Mutating a minibinder against the UPF0145 protein DPV93_03295

The target was the UPF0145 protein DPV93_03295 from Pasteurellaceae.

Target sequence: MILTTTPQIEGKQIVEYKQIVFGEVVAGANIVRDFIAGITDIIGGRSGVYESRLSRAREEALEELAKRALAVGANAVVGIEVNYTTMGAKNMFVISASGTAVVVR

Starting binder: GEPYFFTGEINDENGEKVPAHAIVKNGVVELAYKDSDGTTKAAVLQPLGNDRFQVLSFNEKTDEIEVKEVKQSELKFIYSLKDKKILIPQ

Co-folded model of the target and the binder:
């Protein structure tokens, strides 16, 4: 599955437009606090494998978007946009990924 | 893309140089630092295309999240000691 923010994929032709697809994750300020604690705690023993819970939440939104694209017979998603939106409670936010599921050749 | 780790200095909101740590993956910057007043801060810079970004900011004192859209021209540039540029919200 090819995922891109661009409206087209260089060197490929869009031959079918399937539908708009979404992936969303609700997150709390606690996962931002956990990022701060994690990154500041590794100062003397830095690891190249560290991945924040915030980065994983963003990837979960993209993975859900990709699963929905696959379910409708797409092989790519174009025009992907990742956005953050605060909820009514300012200690919570939504990570949303949107895009157009397509078939490229 | 693989994540990149940065350790370096940024200018805080008071114009003071402070240590900062960042993770960069797929063009998204996750940044943490303690400013010259001792307040811990975090930001996420999410590119939107066309030189625009969403900035998610975290205020440790209030435990609150803010999101705003900015243009690249409104961001500071810093150089990490590992030769990466980090765009910092104002």
């Amino acid at each position: 599955m090819i995922l891109t923010t661009t409206p087209q994929i260089e060197g490929k032709q869009i031959v079918e437009y399937k539908q708009i697809v979404f992936g969303e994750v609700v997150a709390g300020a606690n996962i931002v606090r956990d990022f701060i604690a994690g990154i500041t705690d590794i100062i003397g023993g830095r690891s190249g494998v560290y991945e924040s819970r915030l980065s994983r939440a963003r990837e979960e939104a993209l993975e859900e978007l990709a699963k929905r694209a696959l379910a409708v017979g797409a092989n790519a998603v174009v025009g992907i946009e990742v956005n953050y939106t605060t909820m009514g409670a300012k200690n919570m936010f939504v990570i949303s990924a949107s895009g157009t599921a397509v078939v490229v050749r | 893309g693989e994540p990149y780790f940065f350790t370096g200095e940024i200018n805080d909101e008071n114009g003071e140089k402070v240590p900062a740590h960042a993770i960069v993956k797929n063009g998204v910057v996750e940044l943490a630092y303690k400013d010259s007043d001792g307040t811990t801060k975090a930001a996420v810079l999410q590119p939107l295309g066309n030189d625009r970004f969403q900035v998610l900011s975290f205020n440790e004192k209030t435990d609150e999240i803010e999101v705003k859209e900015v243009k690249q021209s409104e961001l500071k540039f810093i150089y990490s000691l590992k030769d990466k540029k980090i765009l910092i919200p104002q």

Every structure and every effect on binding described here was computed, and none was measured.

V28W+D63E probably left the binder holding the target far less tightly. Binder V28 had rested against target R58, and binder D63 had formed a salt bridge with target R33. The mutant could not be placed reliably on the target. A bulky tryptophan may have crowded the site, or the longer acid may have fitted poorly, but the two effects could not be separated.

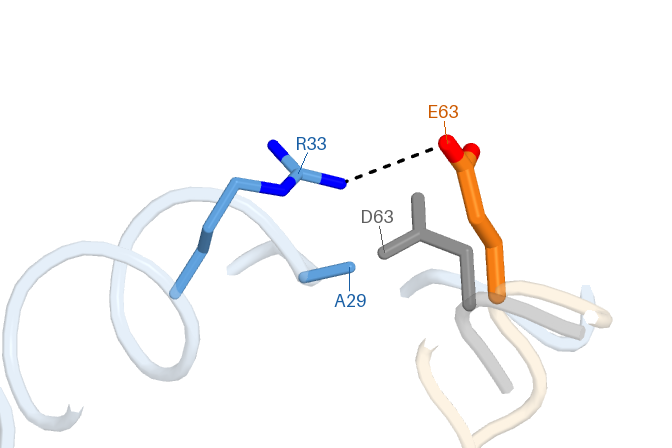
D63E is shown near target A29 and R33, with the old side chain gray, the new one orange and the target's residues blue. The close-ups each come from a single predicted structure, whose polar contacts are dashed; the text counts only contacts that most of the models share.

Let's talk about E30D+L31G, which was predicted to hurt binding badly. Binder E30 had lain against target F35 and L54, hydrogen-bonded to S52 and the S55 backbone, and paired with R58. Binder L31 only grazed target F35. No trustworthy complex emerged. Aspartate may have been too short for that network, and glycine may have loosened the strand.

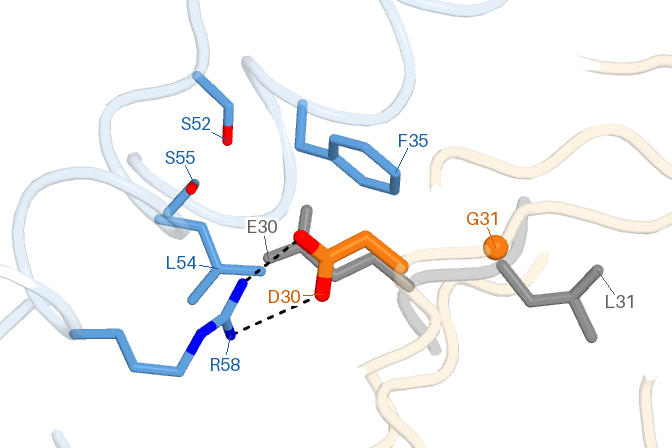
E30D+L31G is shown with target F35, S52, L54, S55 and R58.

Put simply, E64D made the modelled binder stick about as well as before. Binder E64 had leaned on target K90, and the shorter aspartate formed a salt bridge with it. Binder E60 also gained a backbone hydrogen bond to target R33. Exposed polar contacts compete with water, which may explain why these brought no advantage. The starting design remained the incumbent.

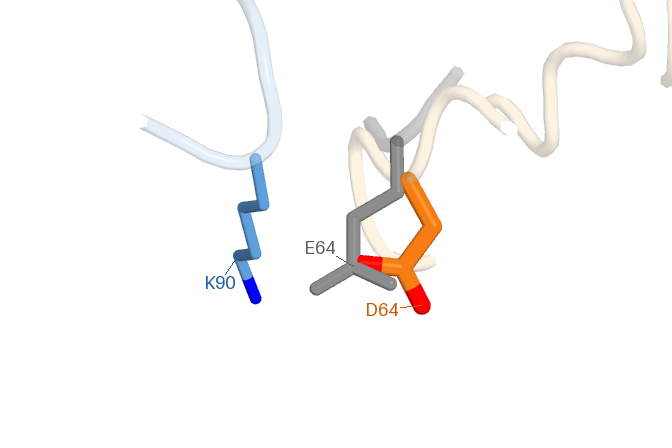
E64D is shown with target K90.

The A22W+Q54M mutant was expected to bind far less tightly than the incumbent. Binder A22 had hardly reached target I39, while Q54 had contacted target N83 and hydrogen-bonded to the Y84 backbone. The model found no convincing arrangement for the mutant. Methionine's side chain cannot donate that bond, and tryptophan needs much more room than alanine, so either could have been responsible.

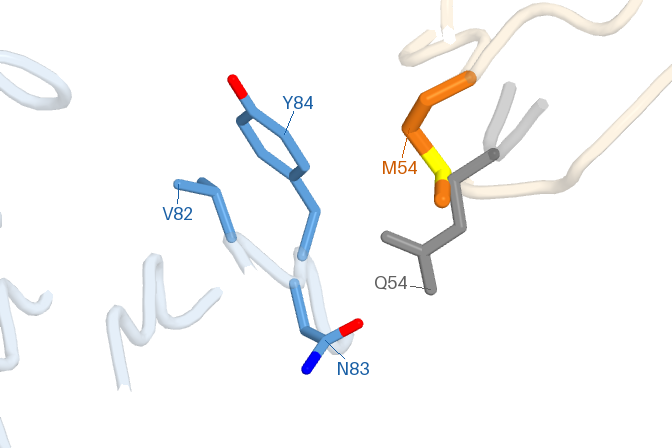
Q54M is shown with target V82, N83 and Y84.

Relative to the incumbent, T7Q+F58Y seemed to favor complex formation in the prediction, and both mutations were kept. Binder position 7 had no consistent target contact before or after. Y58 covered the same target residues as F58, namely A29, V32, R33 and I36, keeping a ring on this helix while adding a hydroxyl. Binder F5 picked up target I39 and binder A32 picked up target I36, while binder H21 lost target I43. These small shifts did not reveal which mutation mattered.

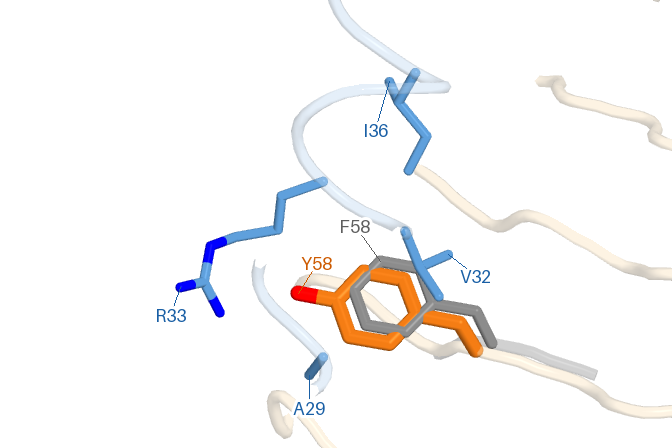
F58Y is shown with target A29, V32, R33 and I36.

Introduced into this binder, A43I+L48K was a predicted improvement and became the incumbent. Binder position 43 made no lasting target contact either way. Binder L48 had merely brushed target E81, V82 and N83, whereas lysine formed a salt bridge with E81 and hydrogen bonds to N83 and the V82 backbone. A long, positive side chain plausibly suited this polar stretch of strand, although isoleucine, which favors strands, may also have helped by steadying the binder.

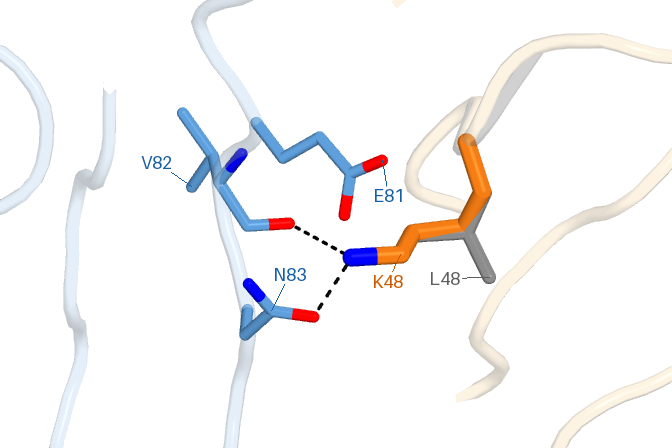
L48K is shown with target E81, V82 and N83.

K25S+V44Q probably weakened the binder's grip a great deal. Serine gave up binder K25's salt bridge to target E59. Binder V44 had only skimmed target L54, R58 and Y84, while glutamine settled against L54 and Y84 and hydrogen-bonded to the latter. Nearby, binder V28 and E30 lost their hold on target R58. The new bond apparently could not make up for the disrupted charge pairs.

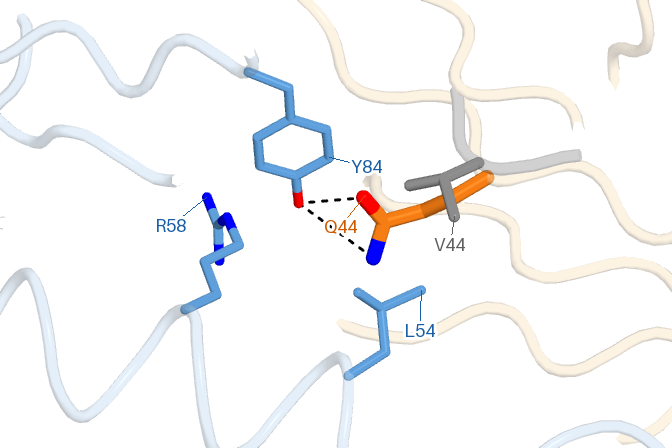
V44Q is shown with target L54, R58 and Y84.

Let's talk about L31N, which sharply reduced predicted binding. Binder L31 had only a glancing contact with target F35, yet this single mutation left no credible complex. So slight a contact hardly explained the loss. The leucine more likely supported the binder's own fold, a job that suits neither polar asparagine nor the earlier glycine.

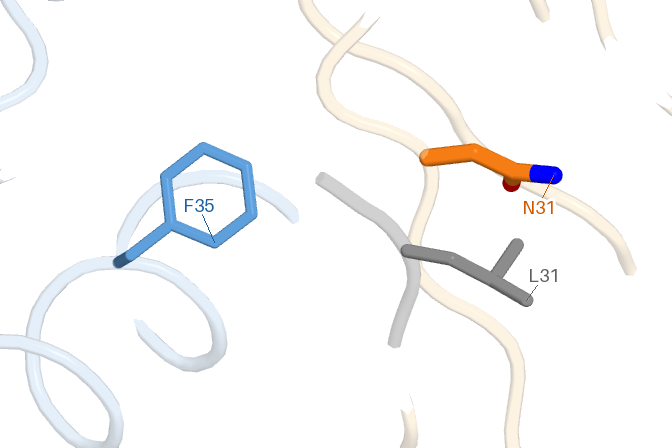
L31N is shown with target F35.

Put simply, A22Y+L31M made the binder stick less tightly in the model. Binder positions 22 and 31 still just grazed target I39 and F35, respectively, but binder A42 lost its contact with F35. Either replacement may have disturbed the binder's internal packing. The loss was milder than with L31N, consistent with methionine preserving some of leucine's hydrophobic role.

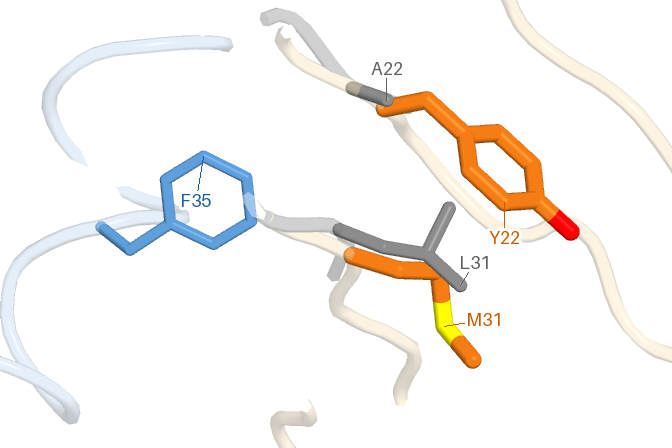
A22Y+L31M is shown with target F35.

The E64I+V67F mutant was expected to bind about as well as the incumbent, and it was not adopted. Isoleucine at binder position 64 lay against target K90 as glutamate had. Binder V67 had contacted target Y84 and T86, and phenylalanine extended that reach to T85 and F93. Binder D63 gained a hydrogen bond to target N91, while Q54 lost target N83. Covering more surface brought no net benefit here.

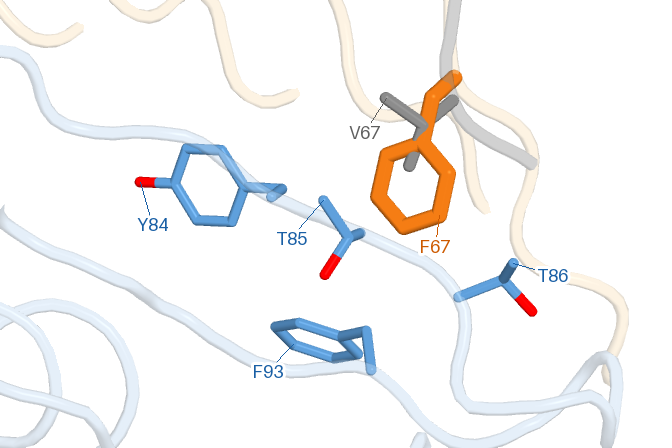
V67F is shown with target Y84, T85, T86 and F93.

Relative to the incumbent, Y58V seemed to strongly disfavor the modelled complex. Valine at binder position 58 still met target A29, V32 and R33, but no longer reached I36. Because this mutation came alone, the loss could be traced to this position. A broad ring, whether phenylalanine or tyrosine, apparently covered the helix in a way that a short, branched side chain could not.

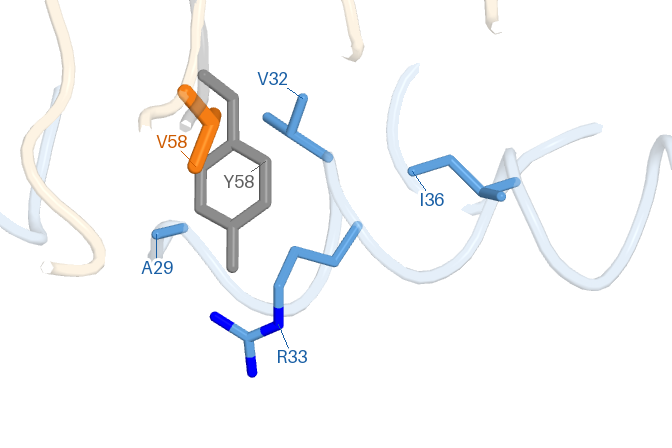
Y58V is shown with target A29, V32, R33 and I36.

Introduced into this binder, Q7F+K25N was a large predicted setback. In the incumbent, binder Q7 now rested on target I43, and phenylalanine did the same. Asparagine at binder position 25 lost the salt bridge to target E59 and only brushed S55. Both mutants lacking K25 had thus fared badly, suggesting a need for its reach and charge, though each carried a second mutation.

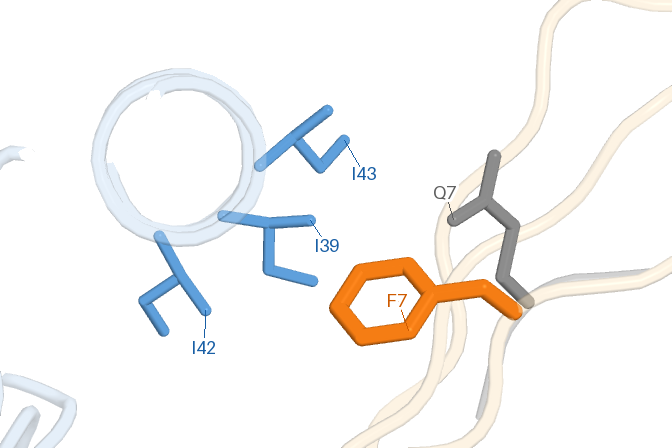
Q7F is shown with target I39, I42 and I43.

I23Y probably left the binder holding the target more tightly, and it became the incumbent. Binder I23 had contacted target F35 and I39. Tyrosine gave up I39 but kept F35 and spread across Y50, E51, S52 and S55, while binder E30 regained its hydrogen bond to the target S55 backbone. A ring with a polar tip plausibly suited this mix of aromatic and polar residues, enough to outweigh the contacts lost by binder H21 and A42.

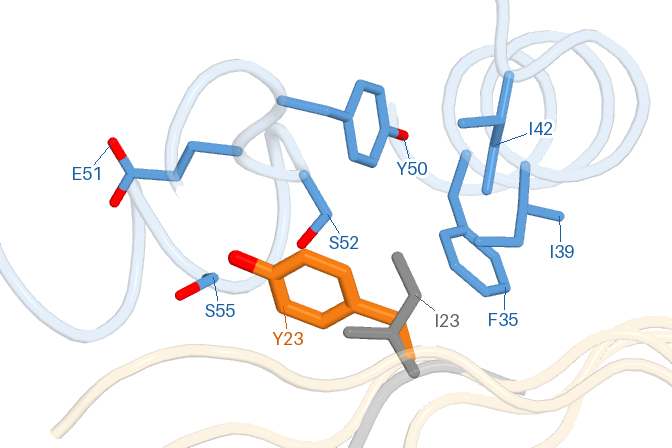
I23Y is shown with target F35, I39, I42, Y50, E51, S52 and S55.

Let's talk about Q46I, which cost a great deal of predicted binding. Binder Q46 had lain against target V82 and Y84 and hydrogen-bonded to Y84. Isoleucine kept only a nonpolar contact with Y84. Binder H21 shifted from target T40 toward F35 and I36, without rescuing the mutant. The position appeared to need glutamine's reach and its ability to hydrogen-bond.

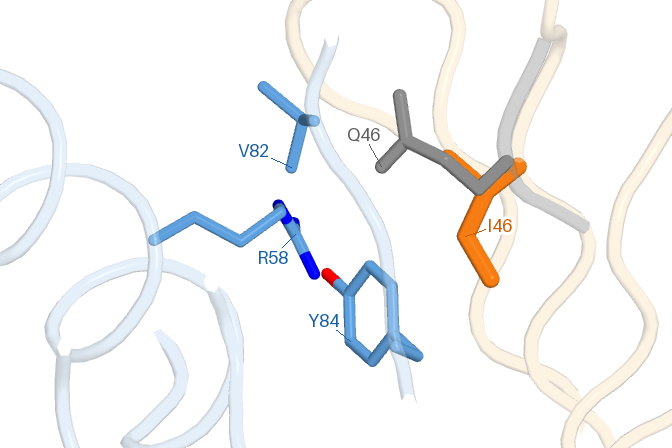
Q46I is shown with target R58, V82 and Y84.

Put simply, E2N+Q46W was predicted to make the binder stick less tightly. Binder position 2, in a loop, had no regular target contact in either form. Tryptophan at position 46 lost glutamine's hydrogen bond to target Y84, but made one to the V82 backbone and lay against N83 and Y84. Binder Q54 lost target N83. The substitute bond may explain why this mutant suffered less than Q46I, although E2N could also have contributed.

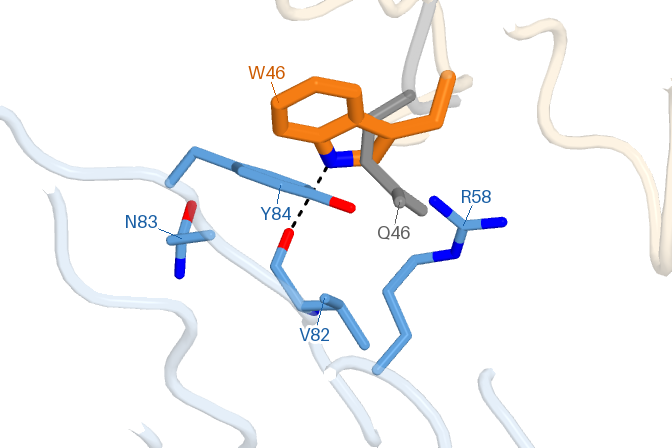
Q46W is shown with target R58, V82, N83 and Y84.

The A42L+E64D mutant was expected to bind far less tightly than the incumbent. Binder A42 had sat against target I36, whereas leucine met V32 and F35 instead. Binder position 64 stayed against target K90, and binder E30 lost its hydrogen bond to the target S55 backbone. Since E64D alone had been neutral in an earlier background, the likelier cause was leucine crowding the target helix.

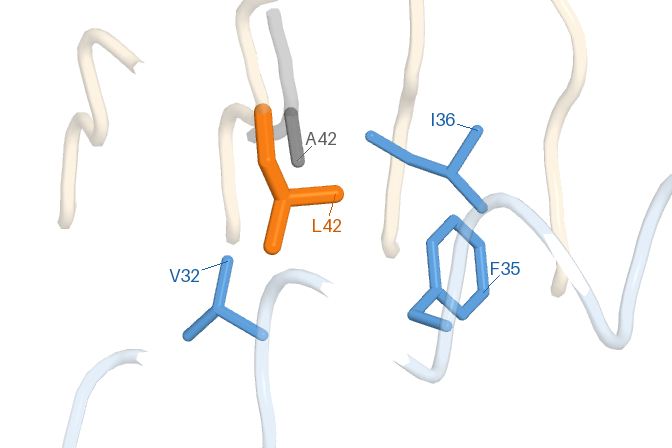
A42L is shown with target V32, F35 and I36.

The best design was therefore the I23Y mutant, carrying T7Q+I23Y+A43I+L48K+F58Y. It was predicted to bind far better than the starting design, with a confidently modelled interface.

Final binder: GEPYFFQGEINDENGEKVPAHAYVKNGVVELAYKDSDGTTKAIVLQPKGNDRFQVLSYNEKTDEIEVKEVKQSELKFIYSLKDKKILIPQ

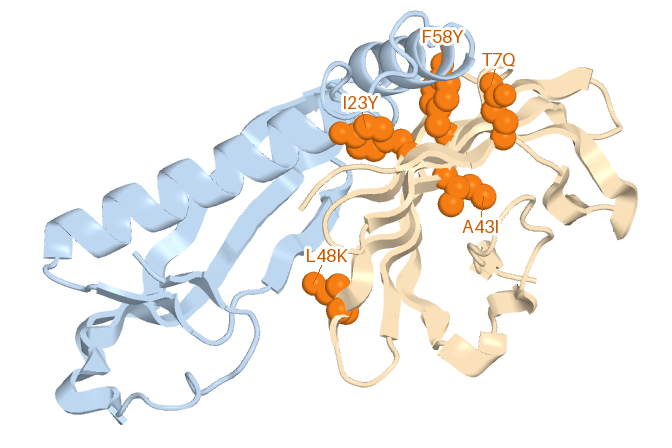
The final complex is shown with the target pale blue, the binder pale orange and the side chains that differ from the start as orange spheres.

So what did this target want? The predictions favored aromatic cover for its hydrophobic helix, with binder Y58 over target A29, V32, R33 and I36, and binder Y23 reaching from target F35 to the Y50 loop. Between them, a small alanine seemed to suit binder position 42. Along the target's strand from E81 to Y84, the favored design placed long hydrogen-bonding side chains at binder Q46, K48 and Q54, beside hydrophobic L56, I65 and V67. It also kept charge pairs from binder K25 to target E51 and E59, E30 to target R58, and D63 to target R33, though these were tested only in double mutants.

The predictions argued against shrinking the ring at binder position 58, replacing Q46 with a hydrophobe, or making L31 polar. Less certainly, they disfavored shortening K25 or E30 and adding bulk at 22, 28 or 42. Extra contacts at binder positions 64 and 67 brought no predicted gain.